Student: The target is an RNA-binding S4 domain-containing protein from a Rikenellaceae bacterium.

Target sequence: MNRPELQGLGLPERCTLPTESSDKEDDCVRVLRDELGGMAERKLLYTKLVNVLGITDSYARTKVARSISKGVILCNDNSIVTLP

Starting nanobody: EVQLVESGGGVVQPGGSLRLSCAASGSIFSIKLMAWYRQAPGKQRELVALINSGGNTHSADSVKGRFTISRVNAKDTVYLQMNSLRPEDTALYYCYMATLRRGVFDDYWGQGTLVTVSS

This is the structural model for those sequences.
Amino acid sequence: MNRPELQGLGLPERCTLPTESSDKEDDCVRVLRDELGGMAERKLLYTKLVNVLGITDSYARTKVARSISKGVILCNDNSIVTLP
Amino acid sequence: EVQLVESGGGVVQPGGSLRLSCAASGSIFSIKLMAWYRQAPGKQRELVALINSGGNTHSADSVKGRFTISRVNAKDTVYLQMNSLRPEDTALYYCYMATLRRGVFDDYWGQGTLVTVSS
Repeated sequence: MNRPELQGLGLPERCTLPTESSDKEDDCVRVLRDELGGMAERKLLYTKLVNVLGITDSYARTKVARSISKGVILCNDNSIVTLP
Repeated sequence: EVQLVESGGGVVQPGGSLRLSCAASGSIFSIKLMAWYRQAPGKQRELVALINSGGNTHSADSVKGRFTISRVNAKDTVYLQMNSLRPEDTALYYCYMATLRRGVFDDYWGQGTLVTVSS
């Protein structure tokens, strides 16, 4: 997955502030890669998302479920998640 | 084809130490994660520690500072050094390995090795 910079019509985004938009790298992909070495237990990914992004546990669980549904991370029957 | 073989379990007094070992037999490719799980009677299986192919480790809060996971890549072998053992560490300990190659995500379990901590 590429990490394109956010581009806006008449309102260019700069700096470091990627937000939840369609053009940004998936948060779960980034955190799994950078904090967990690309493969880890699913609950560890929840914990890291909470700590790194400052979000609630409930929202972290939702983010992970969405990323699995999109296929940008994989989850096996033993709750191990991995970058494809 | 692939078997994980654990060893090192046994009976030990509180405060004692054990070292668990697990080796993969047969041809196993692209191991990305090795882990130890445990299951005590009447409880669900829980992660104890994991190590990924980059050497990053994680341990459960209940064992941090007491248990250390390590690996020897040349032998597809993972270890769990267990120090300062407590009665609540009594469980069947399972080796686990996960592989990823060309999009195929497989995993493997050992048969378990029993650790009993009692006075």

Tutor: All the structures and binding outcomes we discuss are computed predictions, not measurements.

Student: Would N52Y tighten or loosen the binder's grip on the target?

Tutor: Loosen it greatly, the prediction says. Asn52, in CDR2, hydrogen-bonds to the backbone of target Leu36 and rests against Gly37. With tyrosine, no reliable pose emerges, perhaps because the ring is too bulky so near the target's backbone. Asn52 stays.

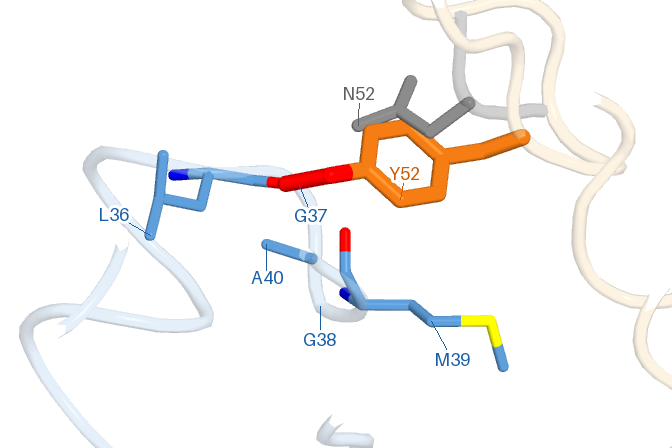
N52Y beside target Leu36 to Ala40, with the old side chain gray, the new one orange and target residues blue. The close-ups each come from a single predicted structure, whose polar contacts are dashed; only those that persist from model to model count as bonds in the text.

Student: With L100Y, does the binder become less sticky?

Tutor: Yes, it is predicted to be far less sticky. Leu100, in CDR3, lies against target Pro84, while the tyrosine design cannot be placed with confidence. A broad, rigid ring may fit this spot poorly, so the edit is dropped.

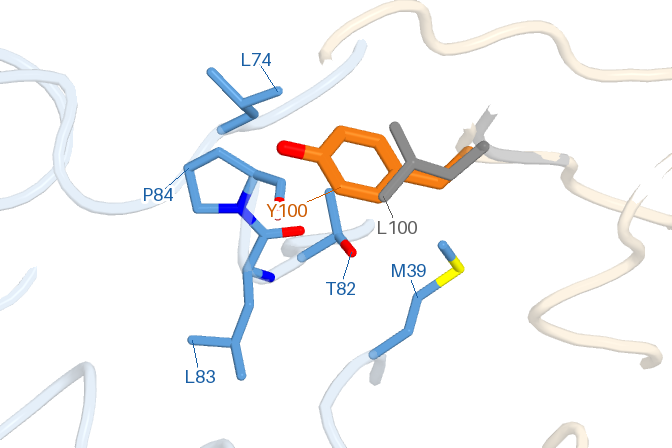
L100Y laid onto the earlier pose, near target Met39, Thr82 and Pro84.

Student: Does N52T raise binding?

Tutor: It does in the prediction, and this becomes the working design. Thr52 gives up the hydrogen bond and only grazes target Leu36, Gly37 and Met39. However, binder Asn56 now meets target Leu36, and binder Leu100 reaches target Thr82. The compact threonine may let the surrounding loops settle closer.

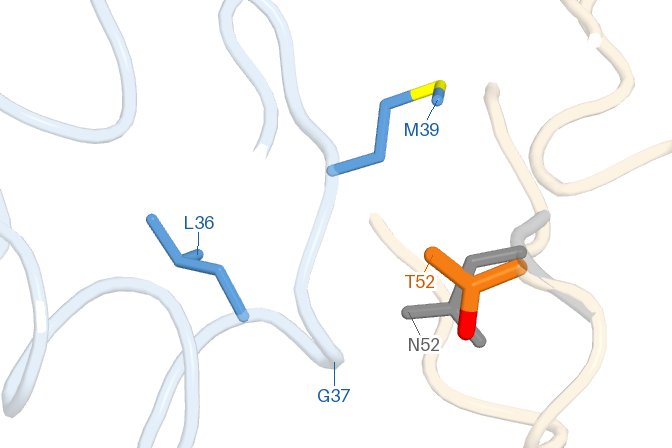
N52T with target Leu36, Gly37 and Met39.

Student: What is the expected outcome of T52L?

Tutor: Probably diminished binding, so Thr52 stays. Leu52 presses more fully on target Gly37 and Met39, but binder Asn56 loses target Leu36, and binder Leu100 loses target Thr82 and Pro84. The larger side chain seems to gain its own contacts at the expense of others.

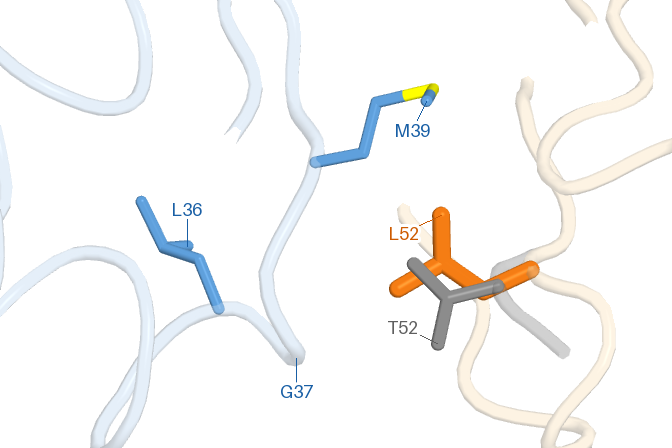
T52L with target Leu36, Gly37 and Met39.

Student: Would L100I bind more weakly than the working design, or more strongly?

Tutor: More strongly, by prediction. Ile100 keeps leucine's contacts with target Thr82 and Pro84 and adds Met39. Binder Ala98 also meets Met39, while binder Lys32 hydrogen-bonds to the backbone of target Gly37 and touches Gly38. Binder Leu33 loses target Ala40. Branching nearer the backbone may put isoleucine's nonpolar bulk within reach of the methionine. The working design now carries N52T and L100I.

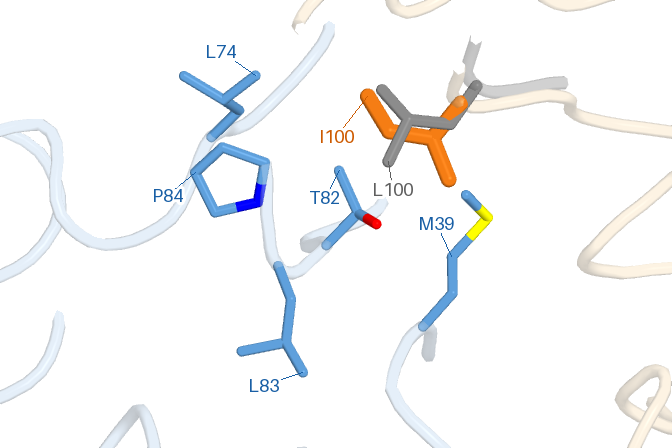
L100I with target Met39, Thr82 and Pro84.

Student: Would A98L tighten or loosen the grip?

Tutor: It is expected to loosen it sharply. Ala98, in CDR3, sets its methyl group against target Met39, and leucine leaves no dependable pose. There is probably little spare room here, so alanine stays.

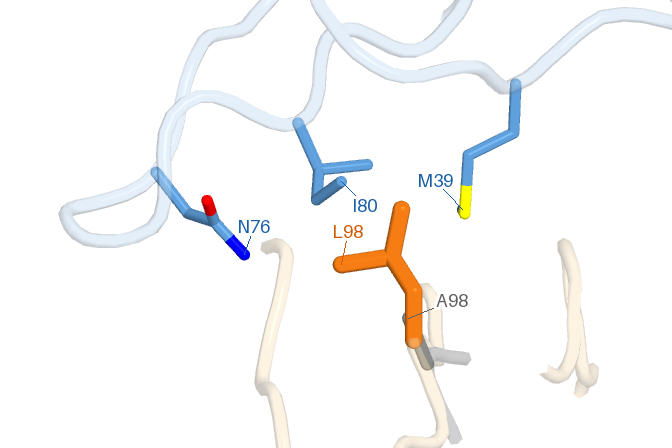
A98L laid onto the earlier pose, near target Met39, Asn76 and Ile80.

Student: Does L33R make the binder less sticky?

Tutor: Yes, less sticky as modelled, and it is not kept. Leu33, in CDR1, leans on target Met39. Arginine retains that contact and adds hydrogen bonds to target Thr82 and the backbone of Leu83. The pose shifts, bringing new contacts that include a salt bridge from binder Arg45 to target Glu41. But binder Lys32 comes away from target Gly37, Gly38 and Met39, a loss the new bonds apparently do not repay.

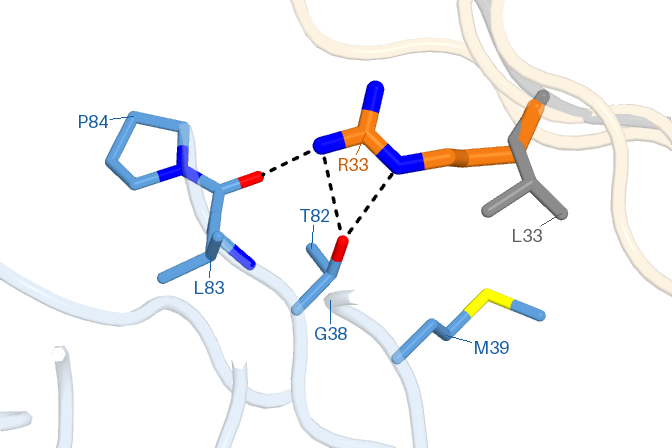
L33R, with the old binder laid onto the new pose, near target Met39, Thr82 and Leu83.

Student: Say whether L33D raises binding.

Tutor: It doesn't; predicted binding falls steeply, and Leu33 stays. The aspartate design has no trustworthy pose. Where leucine covers target Met39, a short, charged side chain would plausibly have to shed water without finding a partner.

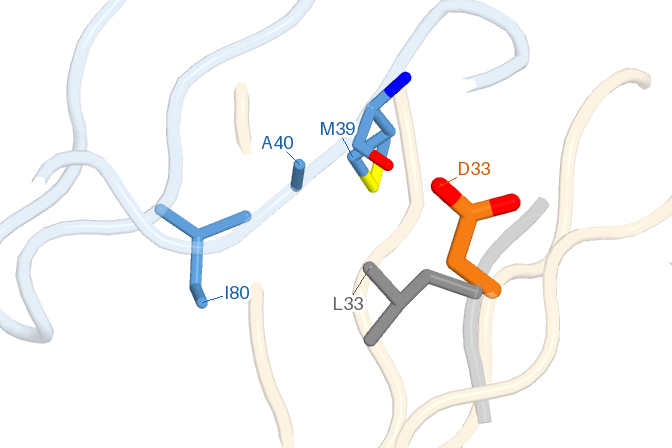
L33D laid onto the earlier pose, near target Met39, Ala40 and Ile80.

Student: What outcome is expected from I100M?

Tutor: Weaker predicted binding, so Ile100 stays. Methionine still touches target Pro84 but lets go of Met39 and Thr82. Binder Lys32 and Thr52 also lose their hold on target Gly37, although binder Leu33 regains target Ala40. A flexible, unbranched chain seems to fill this space less well than isoleucine.

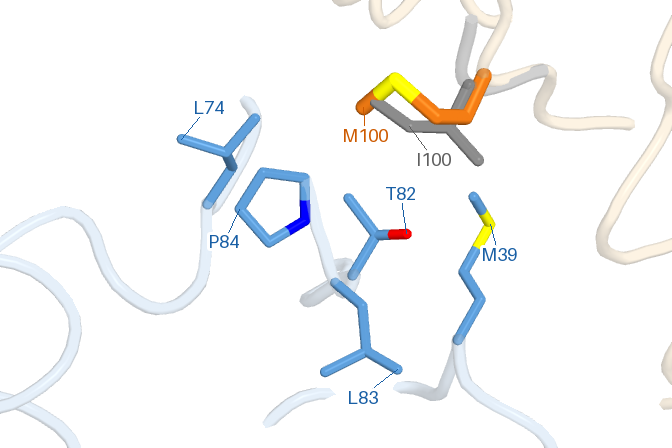
I100M with target Met39, Thr82 and Pro84.

Student: Would T99E bind more weakly or more strongly?

Tutor: Much more weakly, according to the prediction, so it is dropped. Both threonine and glutamate merely brush target Met39 from this CDR3 position, so their own contacts don't explain the result. The effect may be indirect: in CDR1, binder Ile31 and Leu33 gain contacts, while Lys32 loses target Gly37, Gly38 and Met39.

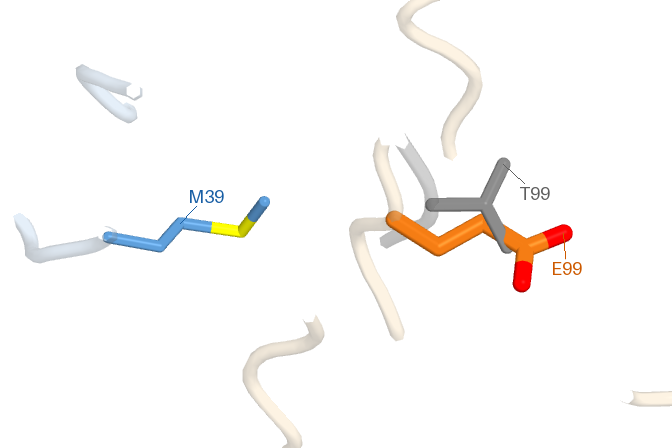
T99E with target Met39.

Student: Would T52H tighten the grip or loosen it?

Tutor: Loosen it considerably, as computed. In the working design, Thr52 rests on target Gly37. Histidine keeps that contact, presses on target Leu36 and hydrogen-bonds to the backbones of Leu36 and Met39. Yet binder Asn56 loses target Leu36 and Gly37. As with leucine, extra bulk may hold the rest of CDR2 away. Thr52 stays.

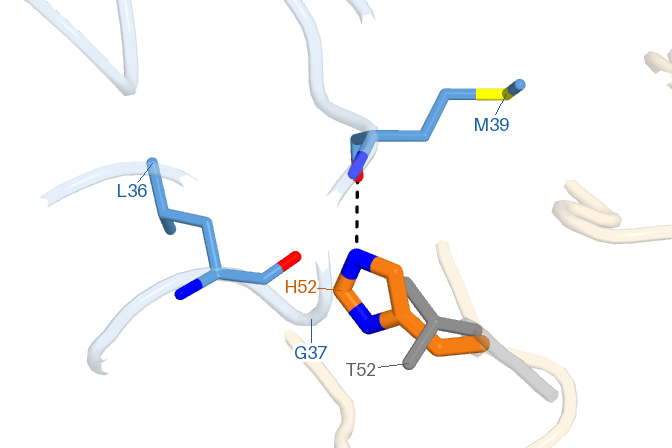
T52H with target Leu36, Gly37 and Met39.

Student: With Y96I, does the binder become less sticky?

Tutor: Yes, far less in the prediction. Tyr96, in CDR3, hydrogen-bonds to target Asn76 and lies against Asn78 and Ile80. Isoleucine gives no convincing pose and is not kept. It cannot make that bond and probably lacks the ring's reach.

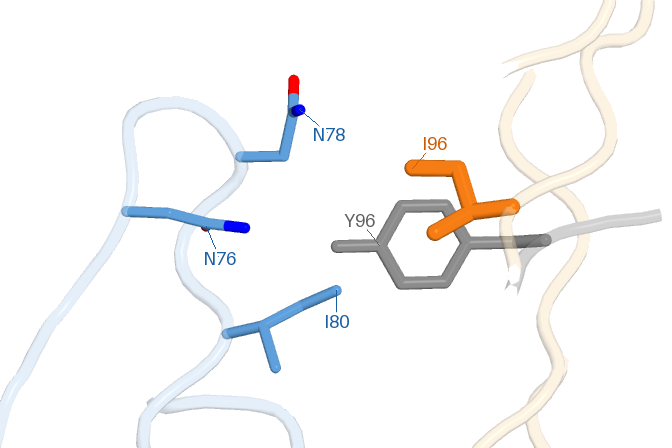
Y96I with target Asn76, Asn78 and Ile80.

Student: Does Y96W raise binding?

Tutor: No, it greatly lowers predicted binding and is also dropped. The binder's placement becomes uncertain. Tryptophan is aromatic, but its wider ring and differently placed hydrogen-bond donor may not reproduce tyrosine's fit against target Asn76, Asn78 and Ile80.

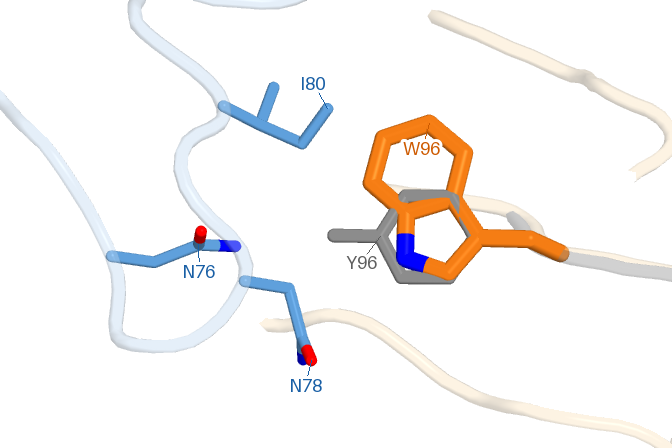
Y96W laid onto the earlier pose, near target Asn76, Asn78 and Ile80.

Student: What is the expected outcome of Y96F?

Tutor: Greatly diminished binding is expected. Phenylalanine preserves the contacts with target Asn78 and Ile80 but loses the hydrogen bond to Asn76. Elsewhere, binder Trp109 gains a hydrogen bond to target Asn78, and binder Ala98 loses target Met39. Since the edit removes only the hydroxyl, that group appears important. Tyr96 stays.

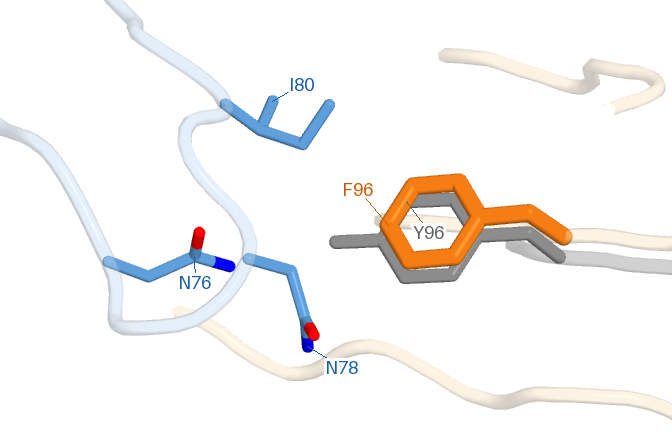
Y96F with target Asn76, Asn78 and Ile80.

Student: Would H58Q bind more weakly than the working design, or more strongly?

Tutor: Far more weakly, as modelled, so His58 stays. Both side chains touch target Leu44 from CDR2. The losses lie elsewhere: binder Lys32 parts from target Gly37 and Gly38, and binder Thr52 from Gly37. The histidine ring may help orient the binder, though the contacts don't show how.

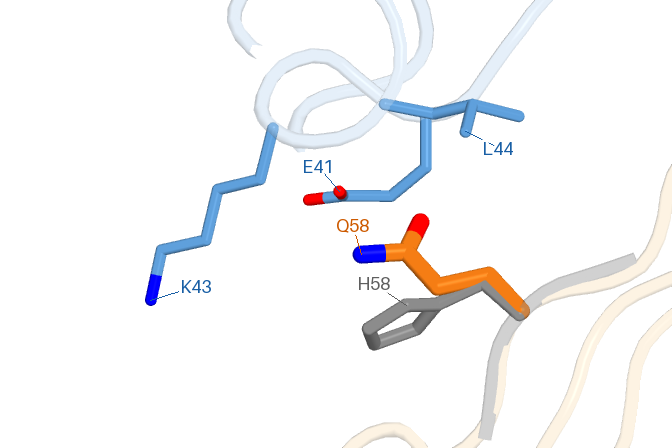
H58Q, with the old binder laid onto the new pose, near target Glu41, Lys43 and Leu44.

Student: Would L33I tighten or loosen the grip?

Tutor: The predicted grip is much looser, and Leu33 stays. Leucine sits against target Met39, whereas isoleucine yields no reliable pose. The two are alike in size and greasiness, so shape probably matters. Leucine and arginine, which both reach Met39, lack isoleucine's branch next to the backbone.

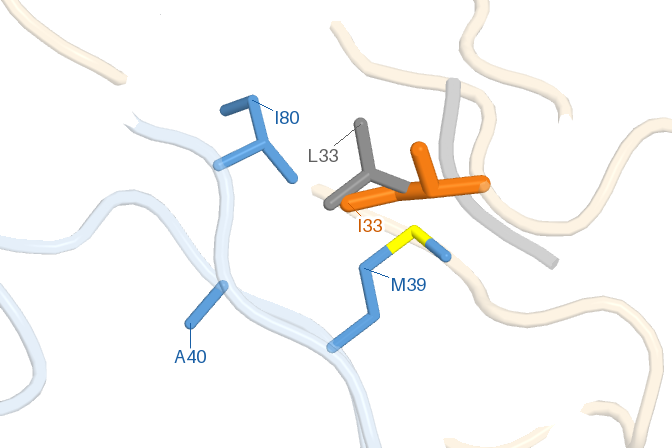
L33I with target Met39, Ala40 and Ile80.

Student: Which design comes out best overall?

Tutor: The one carrying N52T and L100I, which is predicted to bind far better than the start, with a confidently modelled interface.

Final sequence: EVQLVESGGGVVQPGGSLRLSCAASGSIFSIKLMAWYRQAPGKQRELVALITSGGNTHSADSVKGRFTISRVNAKDTVYLQMNSLRPEDTALYYCYMATIRRGVFDDYWGQGTLVTVSS

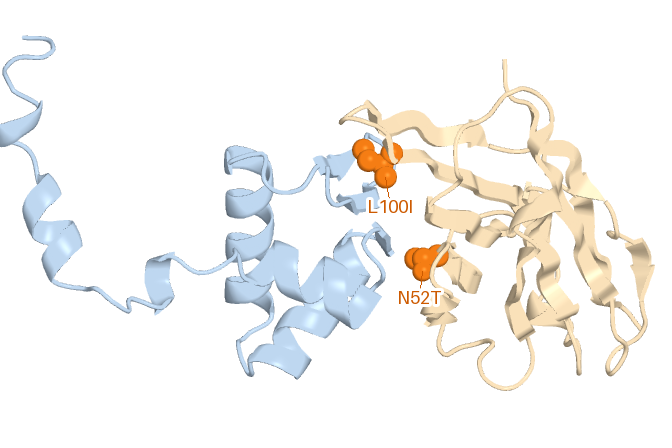
The final complex, with the target pale blue, the binder pale orange, and the side chains from N52T and L100I as orange spheres.

Student: What does this target want from a binder?

Tutor: The predictions favor close nonpolar packing around target Met39, supplied by binder Lys32, Leu33, Ala98, Ile100 and Phe105. Shape matters there, with leucine preferred at 33, a small alanine at 98 and isoleucine at 100. Nearby, they favor a compact Thr52, with binder Asn56 against target Leu36 and binder Lys32 bonded to the backbone of target Gly37.

At target Asn76, Asn78 and Ile80, they favor both the ring and the hydroxyl of binder Tyr96. Binder Phe105, Asp107 and Trp109 share that patch, though no edit tests them. Binder Leu50 and His58 cover target Leu44, with histidine preferred over glutamine.

They disfavor bulk at 52 or 98, tyrosine or methionine at 100, charge or isoleucine at 33, and glutamate at 99. They also argue against gaining hydrogen bonds at one position while neighboring residues lose their hold on the target stretch from Leu36 to Met39.